# Mutating a minibinder against lithostathine-1-like

The target was lithostathine-1-like from Sphaerodactylidae, possibly a single domain of the protein.

Target sequence: MTWAEAEIDCQTQANNGHLASIANRAEGAVLAKHIMTYQQKCIHVWIGLHDPQRNRRWRWSDRSIVNYRAWAPNEPNNDHNGDEYCTELKCDAGYVTWNDKNCKIERPYVCKFVL

Starting binder sequence: MSKEAKKQIKKLKEIAKKLKNADKKSKEEAEKIIKAAIKAVKNGKKVKKIIVLKDSKGKKPHFKIIYDDN

Structure prediction before any mutation:
Amino acid sequence: MTWAEAEIDCQTQANNGHLASIANRAEGAVLAKHIMTYQQKCIHVWIGLHDPQRNRRWRWSDRSIVNYRAWAPNEPNNDHNGDEYCTELKCDAGYVTWNDKNCKIERPYVCKFVL
Amino acid sequence: MSKEAKKQIKKLKEIAKKLKNADKKSKEEAEKIIKAAIKAVKNGKKVKKIIVLKDSKGKKPHFKIIYDDN
Repeated sequence: MTWAEAEIDCQTQANNGHLASIANRAEGAVLAKHIMTYQQKCIHVWIGLHDPQRNRRWRWSDRSIVNYRAWAPNEPNNDHNGDEYCTELKCDAGYVTWNDKNCKIERPYVCKFVL
Repeated sequence: MSKEAKKQIKKLKEIAKKLKNADKKSKEEAEKIIKAAIKAVKNGKKVKKIIVLKDSKGKKPHFKIIYDDN
């Protein structure tokens, strides 16, 4: 699934479902541990941070306030093709750091539902 | 049972009904986790959030239930 397809799938699963937001380091660690439990291959994972207006204002798809950041060094850099407006968890950093990526790449993803 | 617990149980049941894209094994595992969460809520626990890891095709959901500390 592309980032957009994954977001729609999360919304379809429950009416308040979205690609996961991360509000602090502890939430990031919980996600990383869960991914490592089930994902044996090193594949990056979609989360809900994106730049829909392409103006370097990154936003969570669930509309949570962006007050925690875990970008890898020199990220976001909008590298290669200039179409990197979505965010993945880096498998090579244990899923705790973020990278900007082309939104059309197909990835595993994490949904979050707040009850 | 409190109004809050009833709302959480309703939401958990709705999530379980929307597992049709999952493969059979993953659906059974997810339903087991959701059933355990319903039982925990009936016993006074409160679900803070649910996270679900999905493969690139959305066929293998892996649920994790996170409860409040209260």

Nothing was tested at the bench, so all structures and effects on binding are computed predictions.

## 1. Val47Glu, Lys49Asp and Leu53Thr

Together, Val47Glu, Lys49Asp and Leu53Thr made the binder far less sticky in the prediction. On the binder's first strand, Asp49 replaced a salt bridge to the target's Glu27 with a like-charge approach, while Thr53 kept touching the target's Ile35 and added His34 and Val110. Loop residue Glu47 put a charge against the target's hydrophobic Leu115, which lost contact with the binder's Leu12. Any of these could have contributed, and the starting design was retained.

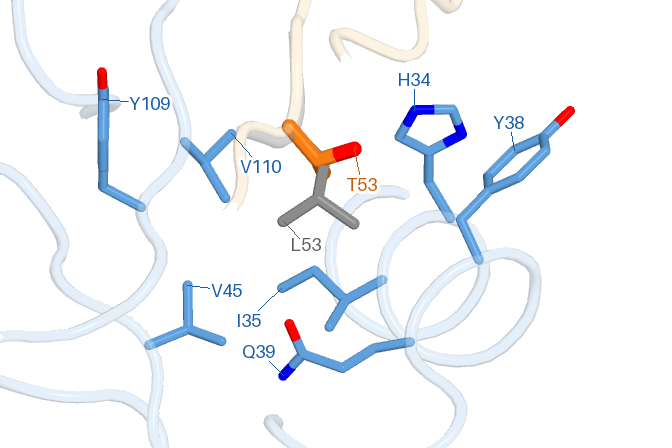
Leu53Thr near the target's His34, Ile35 and Val110, with the old side chain gray, the new one orange and target residues blue. Dashes in these pictures mark polar contacts in a single prediction; some don't hold up in repeat predictions, and the text doesn't count them.

## 2. Leu19Arg, Leu53Tyr and Lys54Arg

The variant with Leu19Arg, Leu53Tyr and Lys54Arg showed a loss of predicted affinity. The larger Tyr53 reached the target's Tyr38, Gln39, Pro108 and Val110. Arg54 preserved a salt bridge to the target's Asp9 but lost the hydrogen bond to Gln13. Although loop residue Arg19 bonded to that glutamine, the binder's Ile15 and Lys18 lost their backbone bonds to it. This disruption may have outweighed the added packing, and the mutations were dropped.

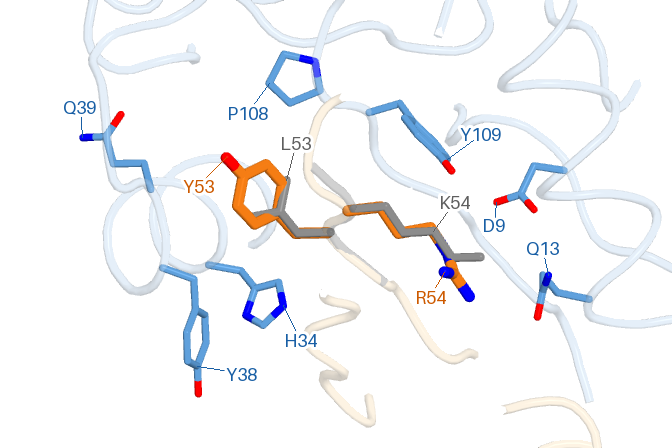
Leu53Tyr and Lys54Arg with the target's Asp9, Gln13, Tyr38, Gln39 and Pro108.

## 3. Lys49Glu and Ile50Val

In the starting binder, Lys49Glu and Ile50Val boosted predicted binding. Position 49 lay between opposite charges on the target, and glutamate exchanged a salt bridge with Glu27 for one with Lys112. The smaller Val50 gave up contact with the target's Leu115 but kept its packing and backbone hydrogen bond with Phe113, which the binder's Ile15 now also touched. A better fit around that ring may have helped, though neither mutation was tested alone. This became the best design so far.

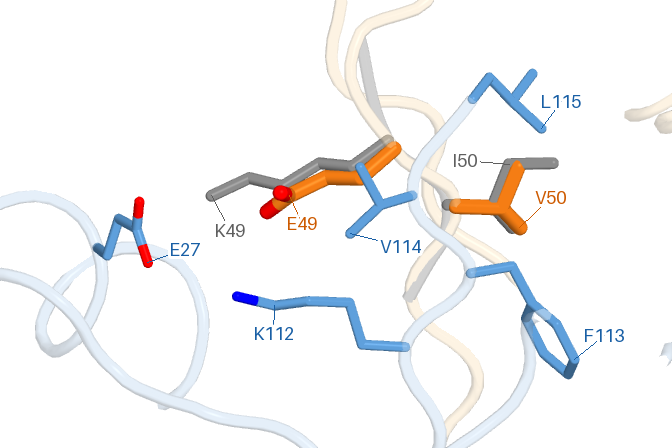
Lys49Glu and Ile50Val beside the target's Glu27, Lys112, Phe113 and Leu115.

## 4. Val47Met and Glu49Val

Introduced into the best design so far, Val47Met and Glu49Val produced a large loss in computed binding. Val49 touched the target's Lys112 and Val114 but could form no salt bridge. The longer Met47 still met the target's Leu115, yet the binder's Leu12 lost that contact, and its Lys11 lost the target's Asn15 and Asn16. Extra bulk at position 47 may have disturbed the first helix. Neither mutation was kept.

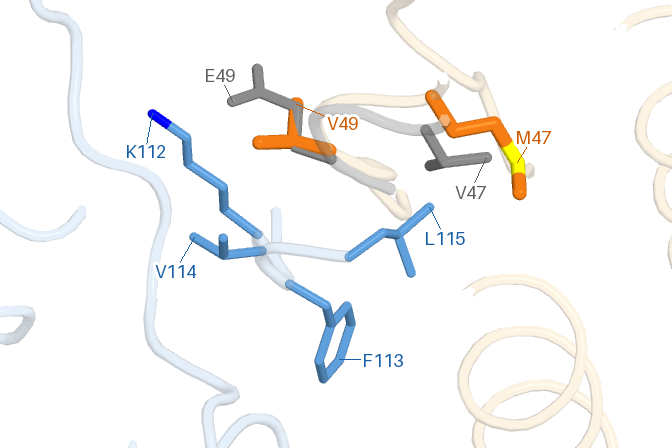
Glu49Val and Val47Met beside the target's Lys112, Val114 and Leu115.

## 5. Ile15Val, Val47Tyr and Lys48Tyr

With Ile15Val, Val47Tyr and Lys48Tyr, the binder was expected to bind much less strongly. Val15 kept isoleucine's contacts with the target's Gln13 and Phe113. Tyr48, however, lost both a salt bridge to the target's Glu27 and a backbone hydrogen bond to Leu115. Tyr47 lay against that leucine, which again parted from the binder's Leu12. The tyrosines seemed the likelier culprits, and all three mutations were discarded.

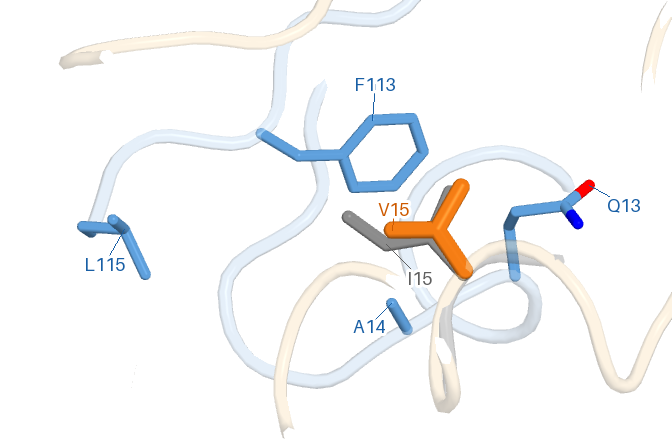
Ile15Val with the target's Gln13, Ala14, Phe113 and Leu115.

## 6. Leu19Met and Ser56Ala

Judged against the best design so far, the variant with Leu19Met and Ser56Ala had a predicted hold neither clearly firmer nor looser. Met19, like leucine, only grazed the target's Gln13. Loop residue Ala56 kept its contact with the target's Arg107 and its bond to Met1, which ran between backbones and needed no serine hydroxyl. The pair was not adopted.

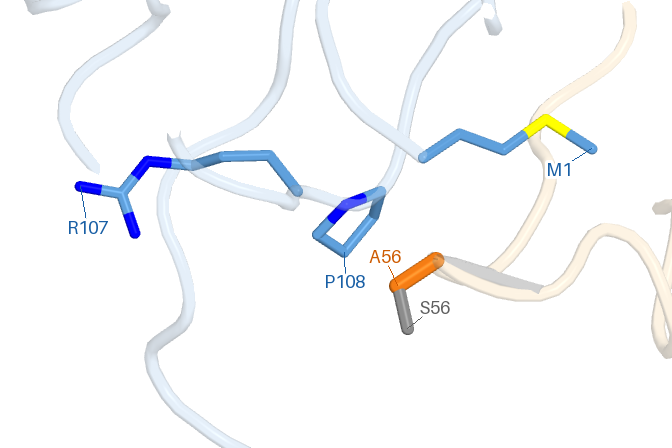
Ser56Ala beside the target's Met1, Arg107 and Pro108.

## 7. Lys11Arg, Ile15Leu and Lys64Ile

The mutations Lys11Arg, Ile15Leu and Lys64Ile rendered the modelled binder less sticky. In the first helix, Arg11 lost lysine's hydrogen bond to the target's Asn15 and its packing on Asn16, while Leu15 added contact with the target's Ala14. On the second strand, the shorter Ile64 touched the target's His34 but no longer Val30. The binder's Lys48 and His62 also lost backbone bonds to the target, so the cause was unclear. The set was rejected.

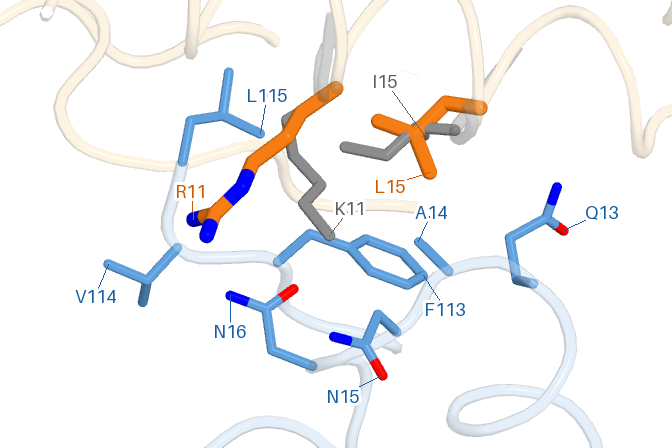
Ile15Leu and Lys11Arg near the target's Ala14, Asn15, Asn16, Phe113 and Leu115.

## 8. Lys7Arg, Lys18Gly and His62Tyr

Combining Lys7Arg, Lys18Gly and His62Tyr gave a gain in predicted affinity. In the first helix, Arg7 just brushed the target's Leu115, and Gly18 gave up most of lysine's contact with the target's Gln13. On the second strand, Tyr62 matched histidine's backbone bond to the target's His34 and its packing on Tyr38. These contacts did not explain the gain. All three mutations were carried forward in the new best design so far.

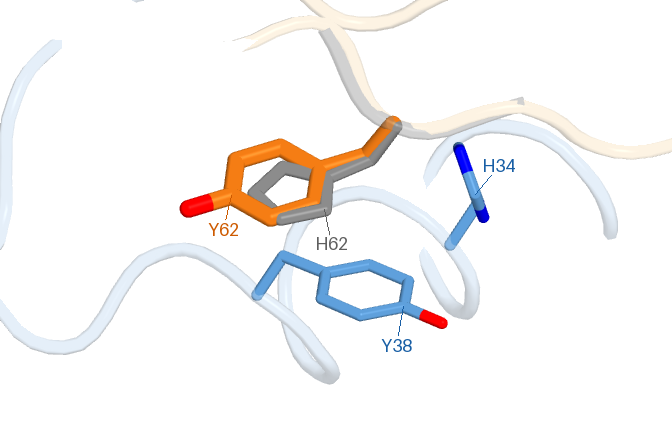
His62Tyr beside the target's His34 and Tyr38.

## 9. Arg7Lys, Gly18Lys and Ser56Ala

In this binder, Arg7Lys, Gly18Lys and Ser56Ala reduced predicted binding. Lys7 made no lasting contact, and Ala56 behaved like serine. Lys18 packed on the target's Gln13 again, while the binder's Leu19 lost its contact there. Because Ser56Ala had been tolerated in design 6, the restored lysines were the likelier cause. The mutations were set aside.

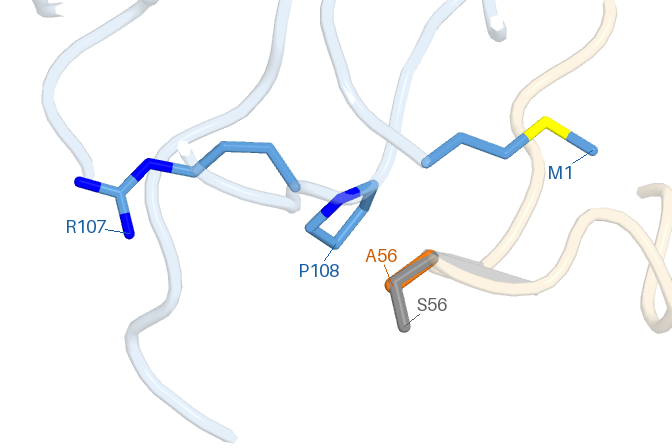
Ser56Ala with the target's Met1, Arg107 and Pro108.

## 10. Lys17Arg, Ile51Leu and Ser56Ala

Added to the best design so far, Lys17Arg, Ile51Leu and Ser56Ala produced little net change in computed binding. Helix position 17 had no stable target contact with either side chain, and Ala56 preserved serine's contacts. On the first strand, Leu51 traded the target's Leu31 for Lys112, apparently an even exchange. None was retained.

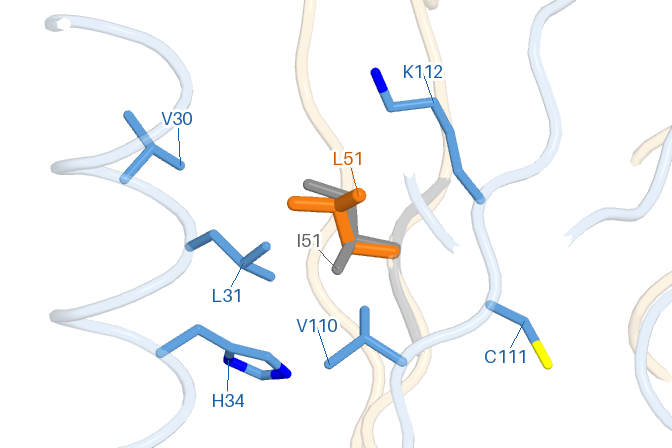
Ile51Leu among the target's Leu31, Val110 and Lys112.

## 11. Glu14Asp, Lys17Arg and Gly18Lys

Given Glu14Asp, Lys17Arg and Gly18Lys, the binder was predicted to bind less strongly. The shorter Asp14 lost glutamate's hydrogen bond to the backbone of the target's Asn15, and the binder's Lys11 also let go of that residue. Arg17 stayed clear of the interface. As in design 9, Lys18 met the target's Gln13 while the binder's Leu19 lost it, suggesting that glycine suited this helix end better. The best design so far stood.

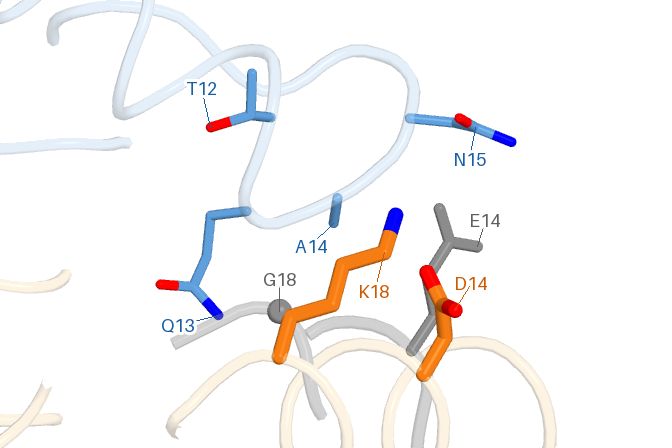
Glu14Asp and Gly18Lys near the target's Gln13, Ala14 and Asn15.

## 12. Ile51Leu and Ser56Ala

With only Ile51Leu and Ser56Ala, the modelled hold was about as firm as that of the best design so far. Leu51 moved from the target's Leu31 to Val110 and Lys112, and Ala56 again kept its contacts. The resemblance to design 10 suggested that Lys17Arg had mattered little there. The pair was left out.

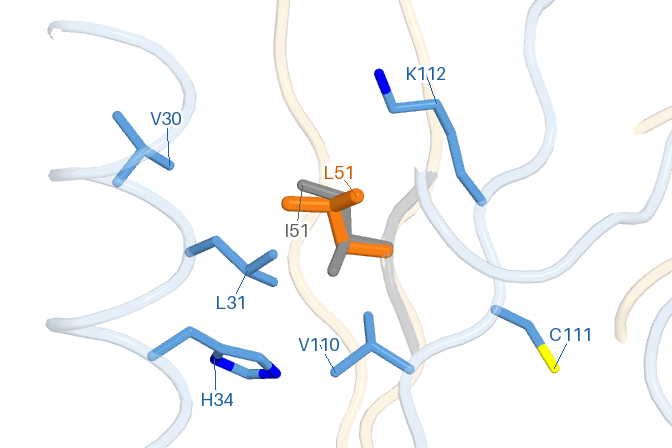
Ile51Leu with the target's Leu31, Val110 and Lys112.

## 13. Leu19Thr, Ile51Met and Val52Trp

In the model, Leu19Thr, Ile51Met and Val52Trp left the binder far less sticky. Thr19 lost the target's Gln13, while Met51 added Val30 to its contact with the target's Leu31. Trp52 kept the backbone bond to the target's Cys111 and the packing on Phe113, but also reached Gln13. Its large ring may have crowded the first helix, since the binder's Lys11 and Glu14 both lost their bonds to the target's Asn15. These mutations were abandoned.

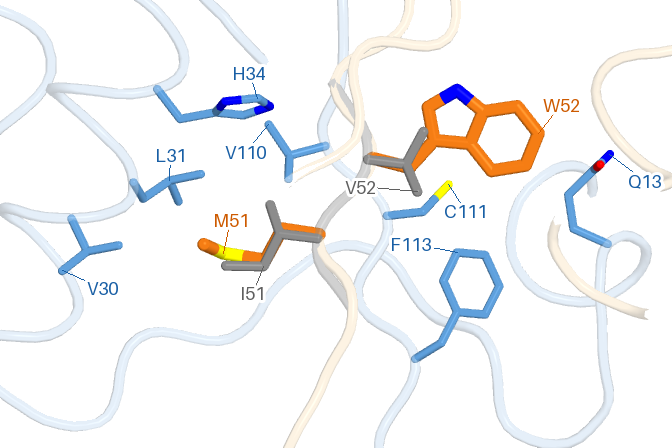
Val52Trp and Ile51Met among the target's Gln13, Val30, Leu31, Cys111 and Phe113.

## 14. Leu53Ala and Phe63Met

The variant carrying Leu53Ala and Phe63Met roughly matched the best design so far in predicted affinity. Ala53 touched the target's Tyr38 instead of Ile35, and second-strand position 63 remained marginal to the interface. The binder's Tyr62 gained packing on the target's His34 and Thr37, perhaps compensating for the missing leucine. Neither mutation was taken forward.

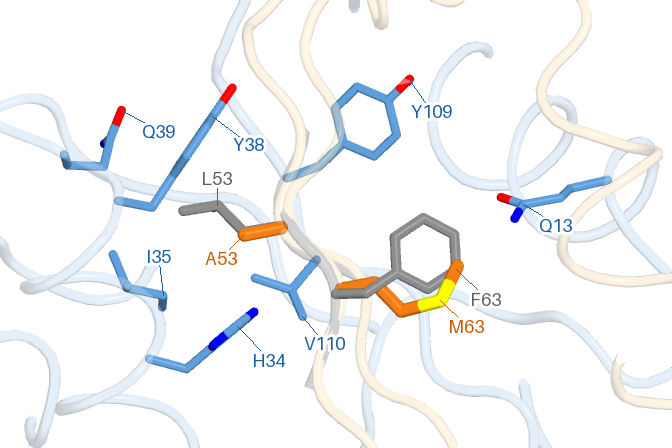
Leu53Ala and Phe63Met near the target's His34, Ile35 and Tyr38.

## 15. Ile51Leu, Val52Ile and Tyr62Pro

Together, Ile51Leu, Val52Ile and Tyr62Pro sharply reduced predicted binding. Leu51 made the shift tolerated in design 12, Ile52 kept valine's contacts, and Pro62 still met the target's His34 and Tyr38. The contacts therefore offered little explanation. Proline, which lacks a backbone NH, may have strained the second strand, or isoleucine may have been too bulky at position 52. The design was discarded.

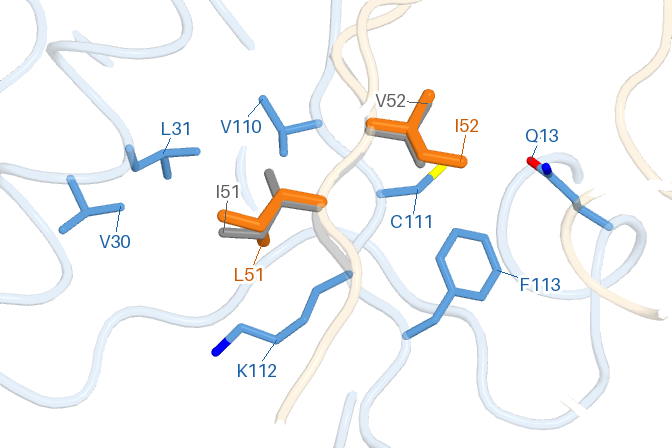
Val52Ile and Ile51Leu beside the target's Val110, Cys111, Lys112 and Phe113.

## 16. Glu49Lys and Tyr62His

Introduced into the best design so far, Glu49Lys and Tyr62His produced no clear change in predicted binding. Lys49 paired with the target's Glu27 instead of Lys112, while the binder's Lys48 lost its own bridge to Glu27. His62 reproduced tyrosine's contacts. Unless the two reversions offset each other, the earlier gains probably owed more to Ile50Val and to the mutations at positions 7 and 18. The reversions were not kept.

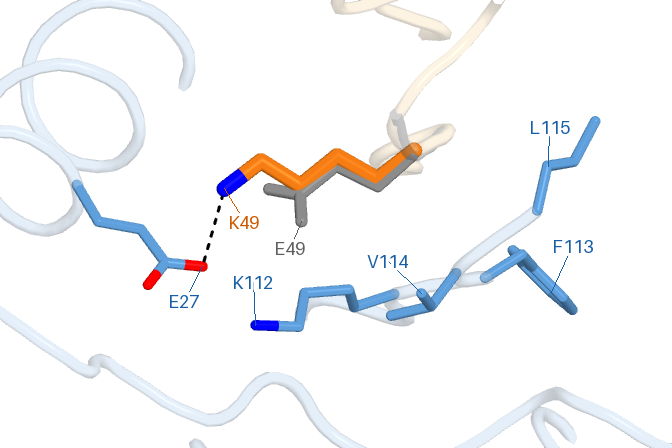
Glu49Lys between the target's Glu27 and Lys112.

## What this target wants from a binder

Design 8 was the best overall, with a confidently modelled interface and stronger predicted binding than the start. It carried Lys7Arg, Lys18Gly, Lys49Glu, Ile50Val and His62Tyr.

Final binder sequence: MSKEAKRQIKKLKEIAKGLKNADKKSKEEAEKIIKAAIKAVKNGKKVKEVIVLKDSKGKKPYFKIIYDDN

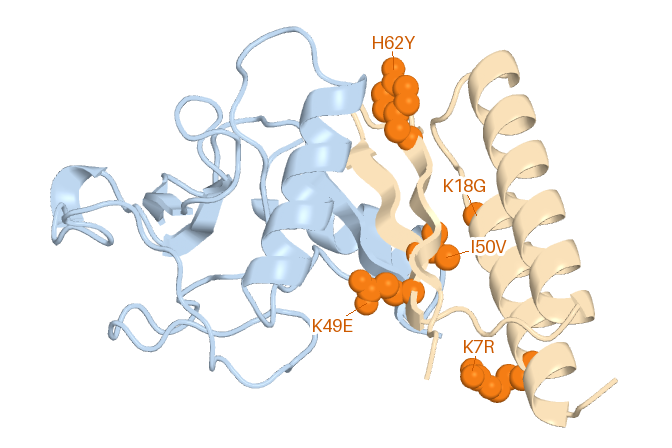
The final complex, with the target pale blue, the binder pale orange and side chains that differ from the start as orange spheres.

The predictions favored a binder strand paired with the target's, with backbone bonds from positions 48, 50, 52, 54 and 56 to the target's Leu115, Phe113, Cys111, Tyr109 and Met1. Compact valines at binder positions 47, 50 and 52 suited the hydrophobic patch at the target's Leu115 and Phe113. Lysines at binder positions 48 and 54 paired with the target's Glu27 and Asp9, and position 49 accepted either glutamate or lysine.

On the binder's first helix, the predictions favored Lys11 and Glu14 bonding to the target's Asn15, hydrophobic Leu12 and Ile15 covering the same patch, and probably glycine at 18. Binder position 62 took tyrosine or histidine against the target's Tyr38. Leucine at 51 and alanine at 53 or 56 were tolerated without gain.

The predictions argued against larger or charged residues at binder position 47, added bulk at 52 and proline at 62, although each was tested only alongside other mutations. Extra contacts alone did not ensure stronger predicted binding, particularly when the first helix lost its own.